# Fitting a nanobody to a STAS domain

How do you hold on to a protein surface where oily side chains sit among hydroxyl groups and charges? Covering the oily parts releases water, but any polar group buried along the way needs a new partner. That is the problem on our target, a STAS domain-containing protein. Every structure and outcome here is computed rather than measured, with each effect drawn from comparing predicted interfaces.

The target: MKSDGRTHCEETYAPAISGHIDRGPEGASVYRQATRYDGTARLQASGEFDVDSVECLRRALADAHRDGATRIRLDLASVTFGDSSFLHVLVRAHSAFGTLVLARPLPAHLRRLFDLTGTTKMFHFEA

Our starting nanobody: DVQLVESGGGLVQPGGSLRLSCAASESIFRFAIMAWYRQGPGEQRELVAVILDTGLTNYADSVKGRFTISRDNAKNMVYLLMSNLRPEDTAVYYCNRLLRSPWGQGTQVTVSS

Structure prediction before any mutation:
Amino acid sequence: MKSDGRTHCEETYAPAISGHIDRGPEGASVYRQATRYDGTARLQASGEFDVDSVECLRRALADAHRDGATRIRLDLASVTFGDSSFLHVLVRAHSAFGTLVLARPLPAHLRRLFDLTGTTKMFHFEA
Amino acid sequence: DVQLVESGGGLVQPGGSLRLSCAASESIFRFAIMAWYRQGPGEQRELVAVILDTGLTNYADSVKGRFTISRDNAKNMVYLLMSNLRPEDTAVYYCNRLLRSPWGQGTQVTVSS
Repeated sequence: MKSDGRTHCEETYAPAISGHIDRGPEGASVYRQATRYDGTARLQASGEFDVDSVECLRRALADAHRDGATRIRLDLASVTFGDSSFLHVLVRAHSAFGTLVLARPLPAHLRRLFDLTGTTKMFHFEA
Repeated sequence: DVQLVESGGGLVQPGGSLRLSCAASESIFRFAIMAWYRQGPGEQRELVAVILDTGLTNYADSVKGRFTISRDNAKNMVYLLMSNLRPEDTAVYYCNRLLRSPWGQGTQVTVSS
């Protein structure tokens, strides 16, 4: 589109943190920050996740893993709804990658979903 | 509306066993977290057991070690094997997707000496 490369006099301002956004229908989104020097990818999910929208979360997790993240930190604080399809994506990411860590705090409705399914004990939570 | 049909209930003596069955349509069953609930007279419906499509299970403390939930994904069936039954297990048992409505008619289990 645009962009004008400056090879000699650029970068006189603070480096911008760039990330990727995976968007789903109805405002579901996952923002993924550039992988940190320690190998951690930080992801923030926002909105409602159900069978129609959950693909953006699955993709963001898969992309972080494919890009070589050794630790995926997922923040769910802005998730306003998650159903069984949402849980399936998290369980499969946990099983397939083994690098998933959930940030605290969890919204109450997600704590209940995890408690009822017994999956709270399976997930790793950040301290 | 989705079709869920519970069966297999009956009258049994304390210490006995029953196997409940739940038939669900394929569209419900695919990728679903399935659960058994129960409701005794005048009580609220309570979660008894949960099974994910992967086979992972979870149980209410009151039934751990006595009840086993299982599923057959090829037949779209969920089962609840109840062993060492006690009078307090008397209830109407319901099958559903976790945290979903509406409910089927359920199947009555009565444990009485």

Numbering runs sequentially along each chain, without an antibody scheme. Mutations are always in the binder, and each variant is built on the current lead, the best design so far.

## L98P

We begin at L98 in CDR3, whose contacts are unknown because the starting design has no reliable pose. When you put L98P into the binder, predicted affinity falls. The variant cannot be placed confidently either, so we have no structural explanation, and we keep the start.

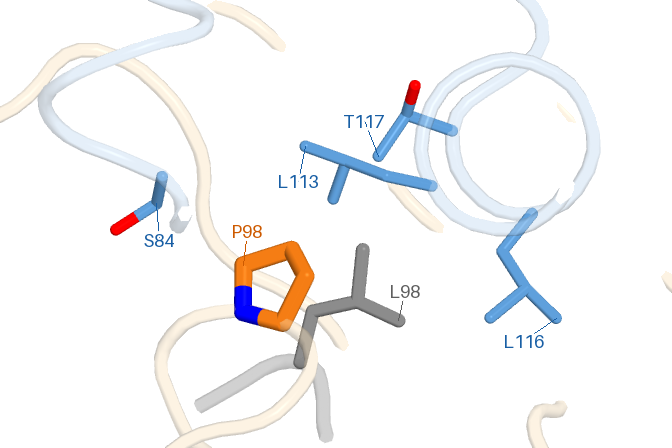
L98P near target S84, L113, L116 and T117, with the old side chain gray, the new one orange and target residues blue. Throughout, dashed lines are the polar contacts of just the one model drawn; the text goes by what most predictions agree on, which may be fewer bonds.

## T54F and S101G

Next come T54 in CDR2 and S101 in CDR3, again without known contacts. What T54F and S101G produce is much tighter predicted binding. A pose emerges, with F54 against the target's helical L87 and H88, while G101 makes no consistent contact. An aromatic ring covering that helix is a plausible cause, though this pairing cannot separate the mutations. Both enter the current lead.

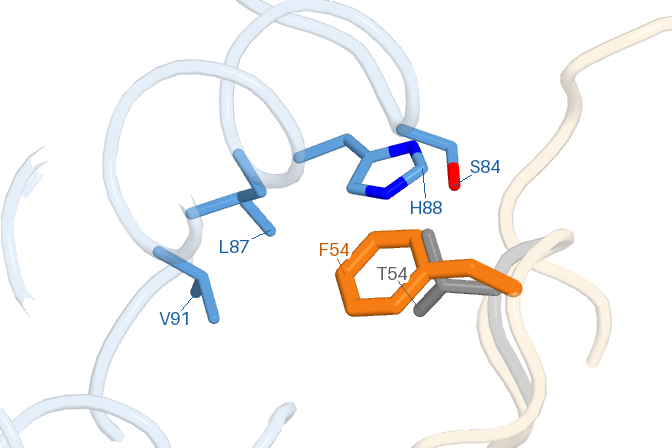
T54F with target S84, L87, H88 and V91, the old binder superposed on the new pose.

## D53K

Binder D53 rests on target S84 and hydrogen-bonds to it through the backbone. The modeled complex suggests that D53K loosens binding greatly. K53 only grazes S84, and the bond is gone. A long, positive side chain may be unable to sit as the short aspartate does.

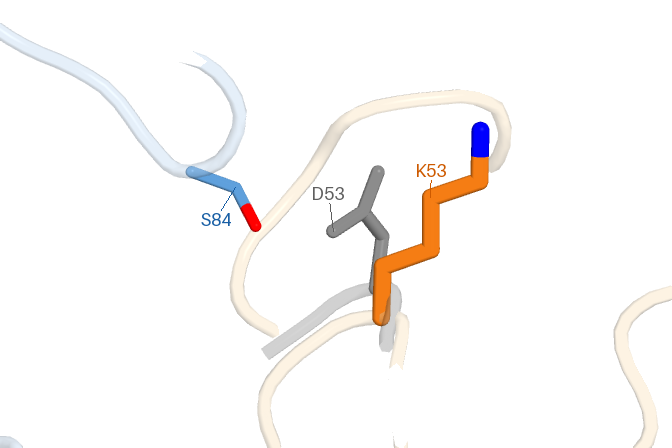
D53K beside target S84.

## I33A

In CDR1, I33 lies against target D83, S84 and T117. The binder with I33A should bind less avidly than the current lead. A33 touches only S84. It and binder F31 gain backbone hydrogen bonds there, while D53 loses its hold. Those bonds apparently cannot replace isoleucine's bulk.

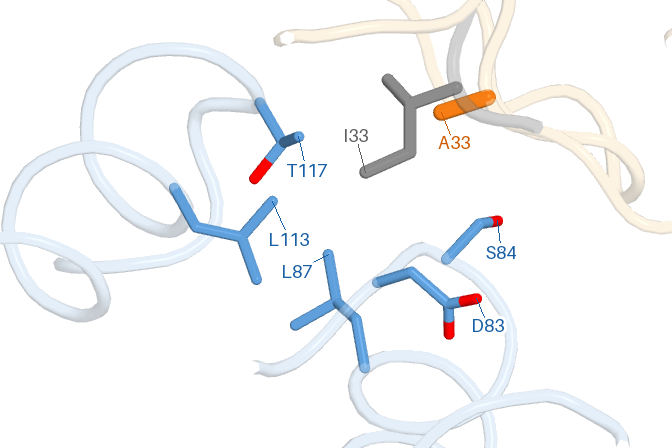
I33A among target D83, S84, L87, L113 and T117.

## R100Y

Binder R100 just brushes target F81. When you put R100Y in, predicted affinity holds about level. Y100 finds no steady partner, so this position probably contributes little, although some packing by binder I33 and D53 also slips and binder K64 nears the like-charged target K121. We keep arginine.

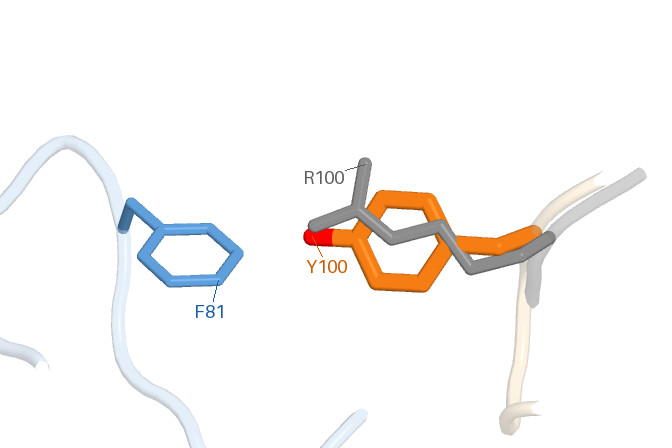
R100Y near target F81.

## V50T

V50, in CDR2, sits against target T117. What V50T produces is essentially unaltered binding in the model. The similarly shaped threonine hydrogen-bonds to the backbone of target L116, perhaps just repaying the cost of taking its hydroxyl out of water. Valine stays.

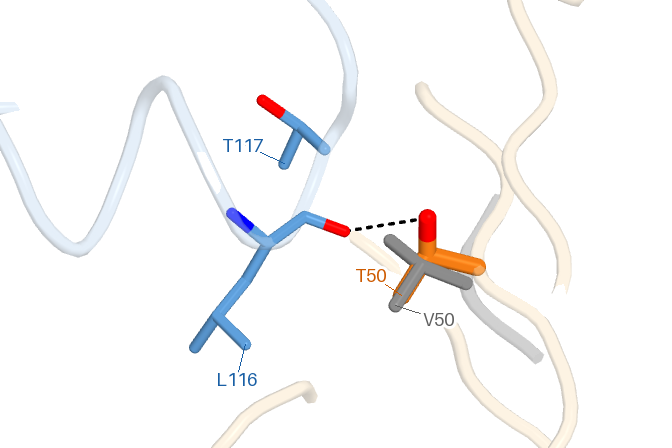
V50T with target L116 and T117.

## I33R

We return to I33 and its contacts with target D83, S84 and T117. The modeled complex suggests that I33R weakens binding sharply. No dependable pose remains. You might expect a salt bridge to D83, but arginine is probably too long and too polar for this space.

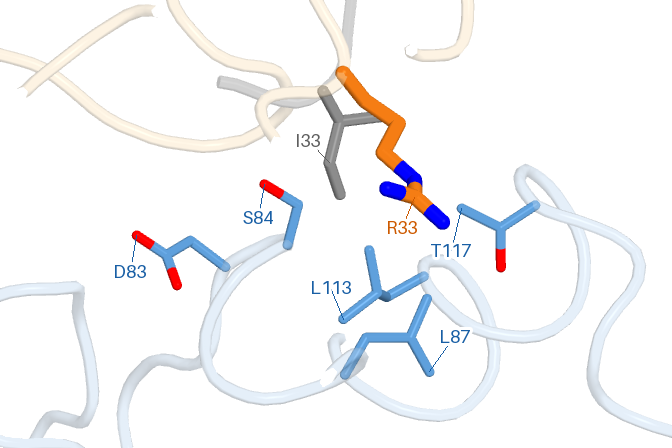
I33R with target D83, S84, L87, L113 and T117.

## F54W and N58L

Binder F54 covers target L87 and H88, while N58 hydrogen-bonds to the backbone of target L116 and touches T117 and G118. The binder with F54W and N58L should bind far less avidly. Its placement becomes uncertain. Tryptophan may crowd the helix, and leucine's side chain cannot hydrogen-bond, but we cannot apportion the loss.

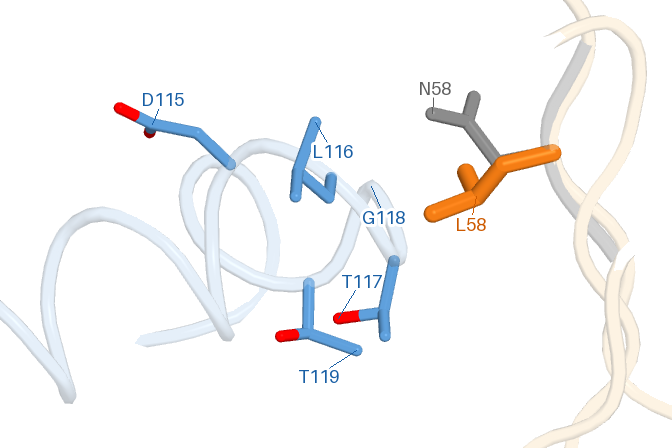
N58L with target D115 through T119, the variant superposed on the earlier pose.

## F31Y

F31, in CDR1, leans on the target's loop residue V51. When you put F31Y in, predicted affinity scarcely moves. Y31 keeps that contact, suggesting that the ring does the work and the hydroxyl adds little. The current lead stands.

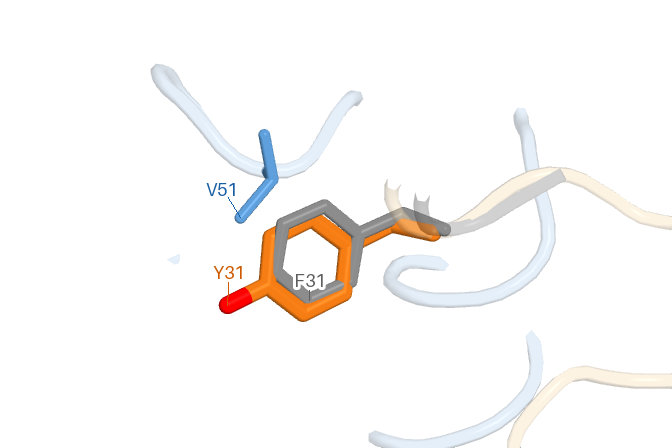
F31Y beside target V51.

## L52Y

Binder L52 contacts target L87 and T117. What L52Y produces is much weaker predicted binding. The model no longer settles on a pose, possibly because a large, rigid ring cannot fit between these two parts of the target.

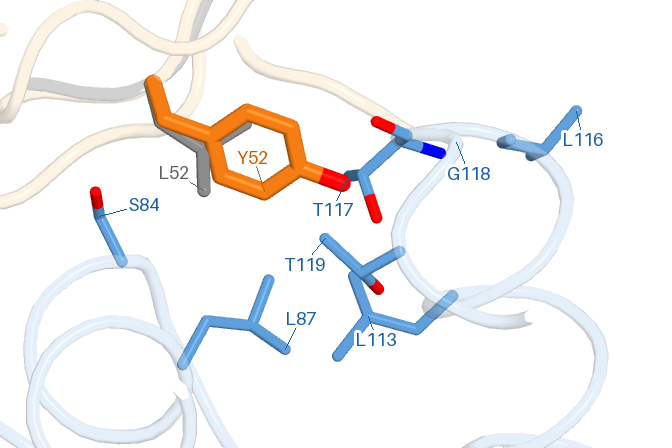
L52Y with target S84, L87, L113 and L116 through T119, the variant superposed on the earlier pose.

## V50L

Back to V50, which touches target T117. The modeled complex suggests that V50L loosens binding. L50 reaches both L116 and T117, but binder I33 loses T117. With threonine tolerated here, the likely trouble is extra length that displaces a neighbor.

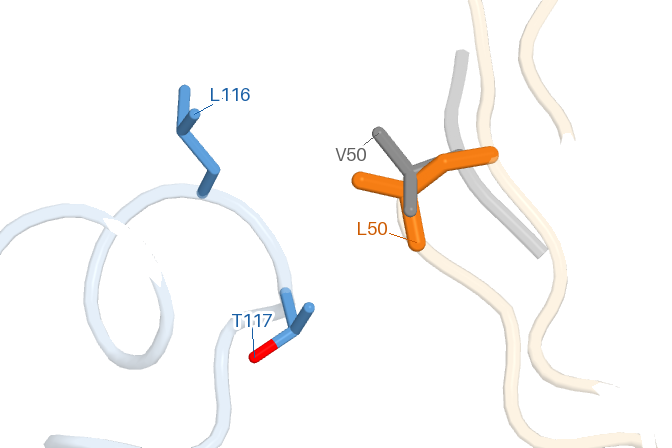
V50L with target L116 and T117.

## L52T

Now we revisit L52, between target L87 and T117. The binder with L52T should bind more avidly than the current lead. T52 only skims S84 and L87, and binder I33 and D53 give up packing on D83 and S84, respectively. Those losses do not explain a gain. Given the tyrosine result, a smaller residue may let the loop settle: F54 now also reaches target V91, and D53 has a further hydrogen bond to S84. We carry T52 forward.

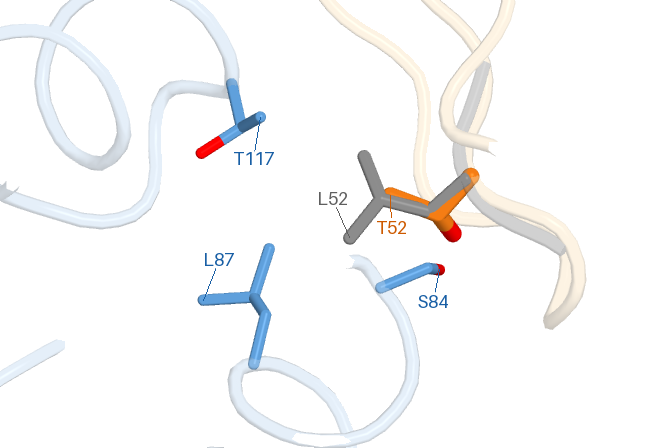
L52T with target S84, L87 and T117.

## D53Y and L98I

Binder D53 makes two hydrogen bonds to target S84, and L98 rests on target L116. When you put D53Y and L98I in together, predicted affinity falls. Y53 keeps only the backbone bond, and I98 barely reaches L113 and L116. Binder F31 gains a backbone bond to S84, while F54 trades L87 and V91 for S84. That lost hydrophobic packing may matter, and either mutation could be responsible.

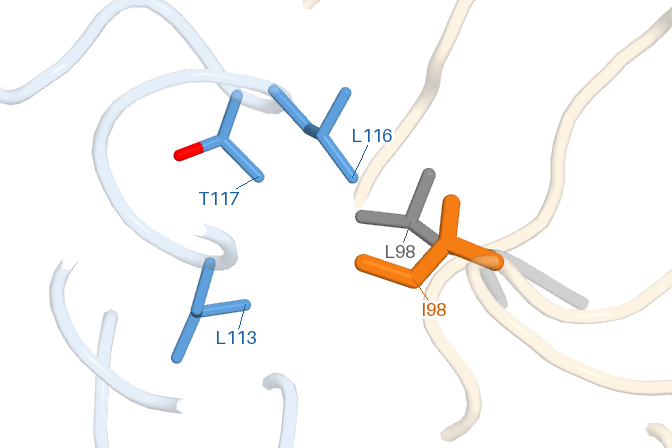
L98I with target L113, L116 and T117.

## I33L and L56D

Binder I33 now touches target S84 and T117, and L56 lies on target T119. What I33L and L56D produce is far weaker computed binding, with no trustworthy pose. Leucine changes the branching at 33, and aspartate puts a charge where a hydrocarbon packed. Either could disrupt the fit.

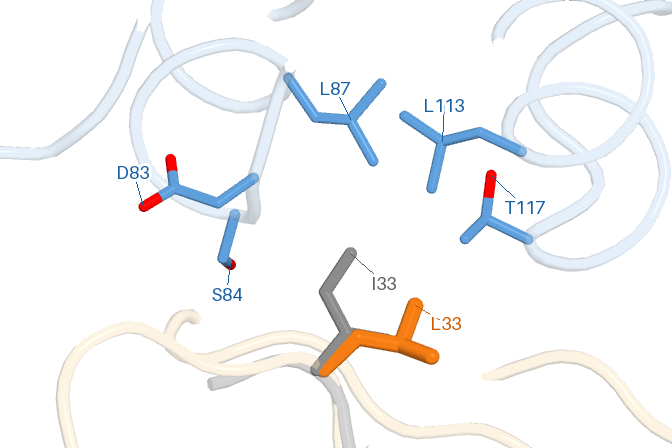
I33L with target D83, S84, L87, L113 and T117, the variant superposed on the earlier pose.

## F54S

Binder F54 spans target L87, H88 and V91. The modeled complex suggests that F54S loosens binding drastically. S54 retains only a faint touch on H88. This single mutation argues that the ring is an anchor, covering a patch that serine is too small and polar to bury.

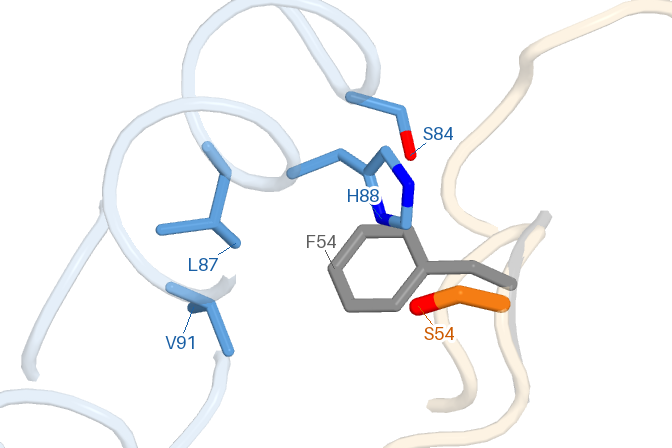
F54S with target S84, L87, H88 and V91.

## L98P on the current lead

L98 now has a defined partner in target L116. The binder with L98P should bind more avidly than the current lead. P98 keeps that contact, and binder V50 shifts from T117 to L116, while I33 leaves T117 and L99 leaves target R112. Proline may stiffen CDR3 in a useful shape. The same mutation hurt the starting design, so any such benefit seems to depend on the surrounding residues. We keep it.

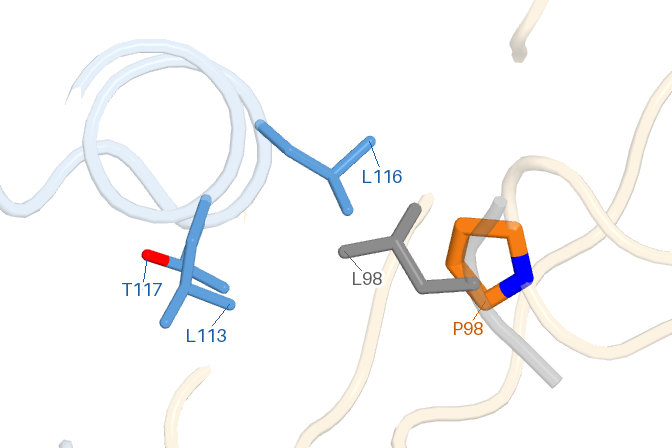
L98P with target L113, L116 and T117.

## F31Y and F54S

Binder F31 touches target V51, and F54 covers L87, H88 and V91. When you put F31Y and F54S in, predicted affinity falls steeply. Y31 stays on V51, but S54 holds only H88. Binder D53 exchanges its hydrogen bond to S84 for a backbone one, and L99 regains R112. The earlier single mutations point to F54S as the likely cause.

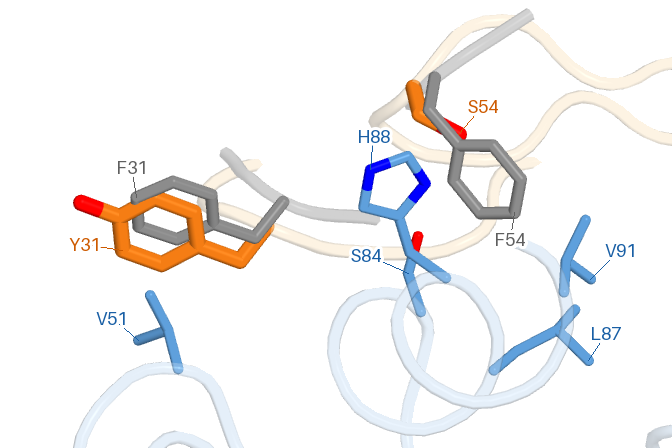
F54S and F31Y with target V51, S84, L87, H88 and V91.

## What this target wants

The best design carries L52T, T54F, L98P and S101G. It has a confident modeled interface and is predicted to bind far more tightly than the start.

Its sequence: DVQLVESGGGLVQPGGSLRLSCAASESIFRFAIMAWYRQGPGEQRELVAVITDFGLTNYADSVKGRFTISRDNAKNMVYLLMSNLRPEDTAVYYCNRPLRGPWGQGTQVTVSS

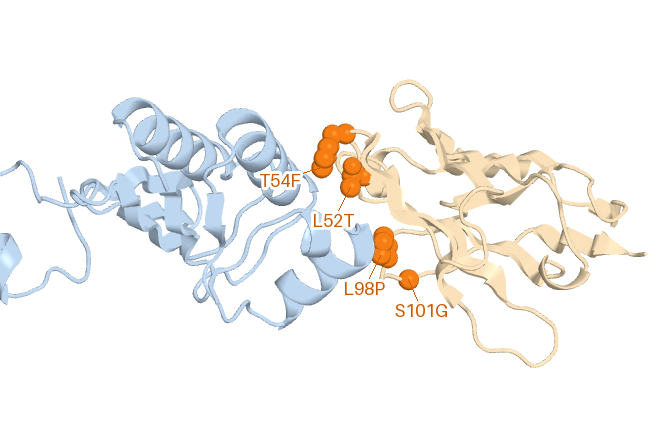
The whole final complex, target pale blue and binder pale orange, with side chains that differ from the start as orange spheres.

The predictions favor two hydrophobic contacts backed by hydrogen bonds. Binder F54 covers target L87, H88 and V91, while P98, V50 and framework L47 gather around target L116. D53 bonds to target S84 and N58 to the backbone of L116, so short polar side chains appear to suit both positions, though N58 is never changed alone.

Around these, the models prefer isoleucine at 33 against target S84, a small residue such as threonine at 52, and something valine-sized at 50. Position 31 accepts phenylalanine or tyrosine against target V51, and 100 looks permissive. They disfavor a long positive side chain at 33 or 53, extra bulk at 50 or 52, alanine at 33, and losing the ring at 54.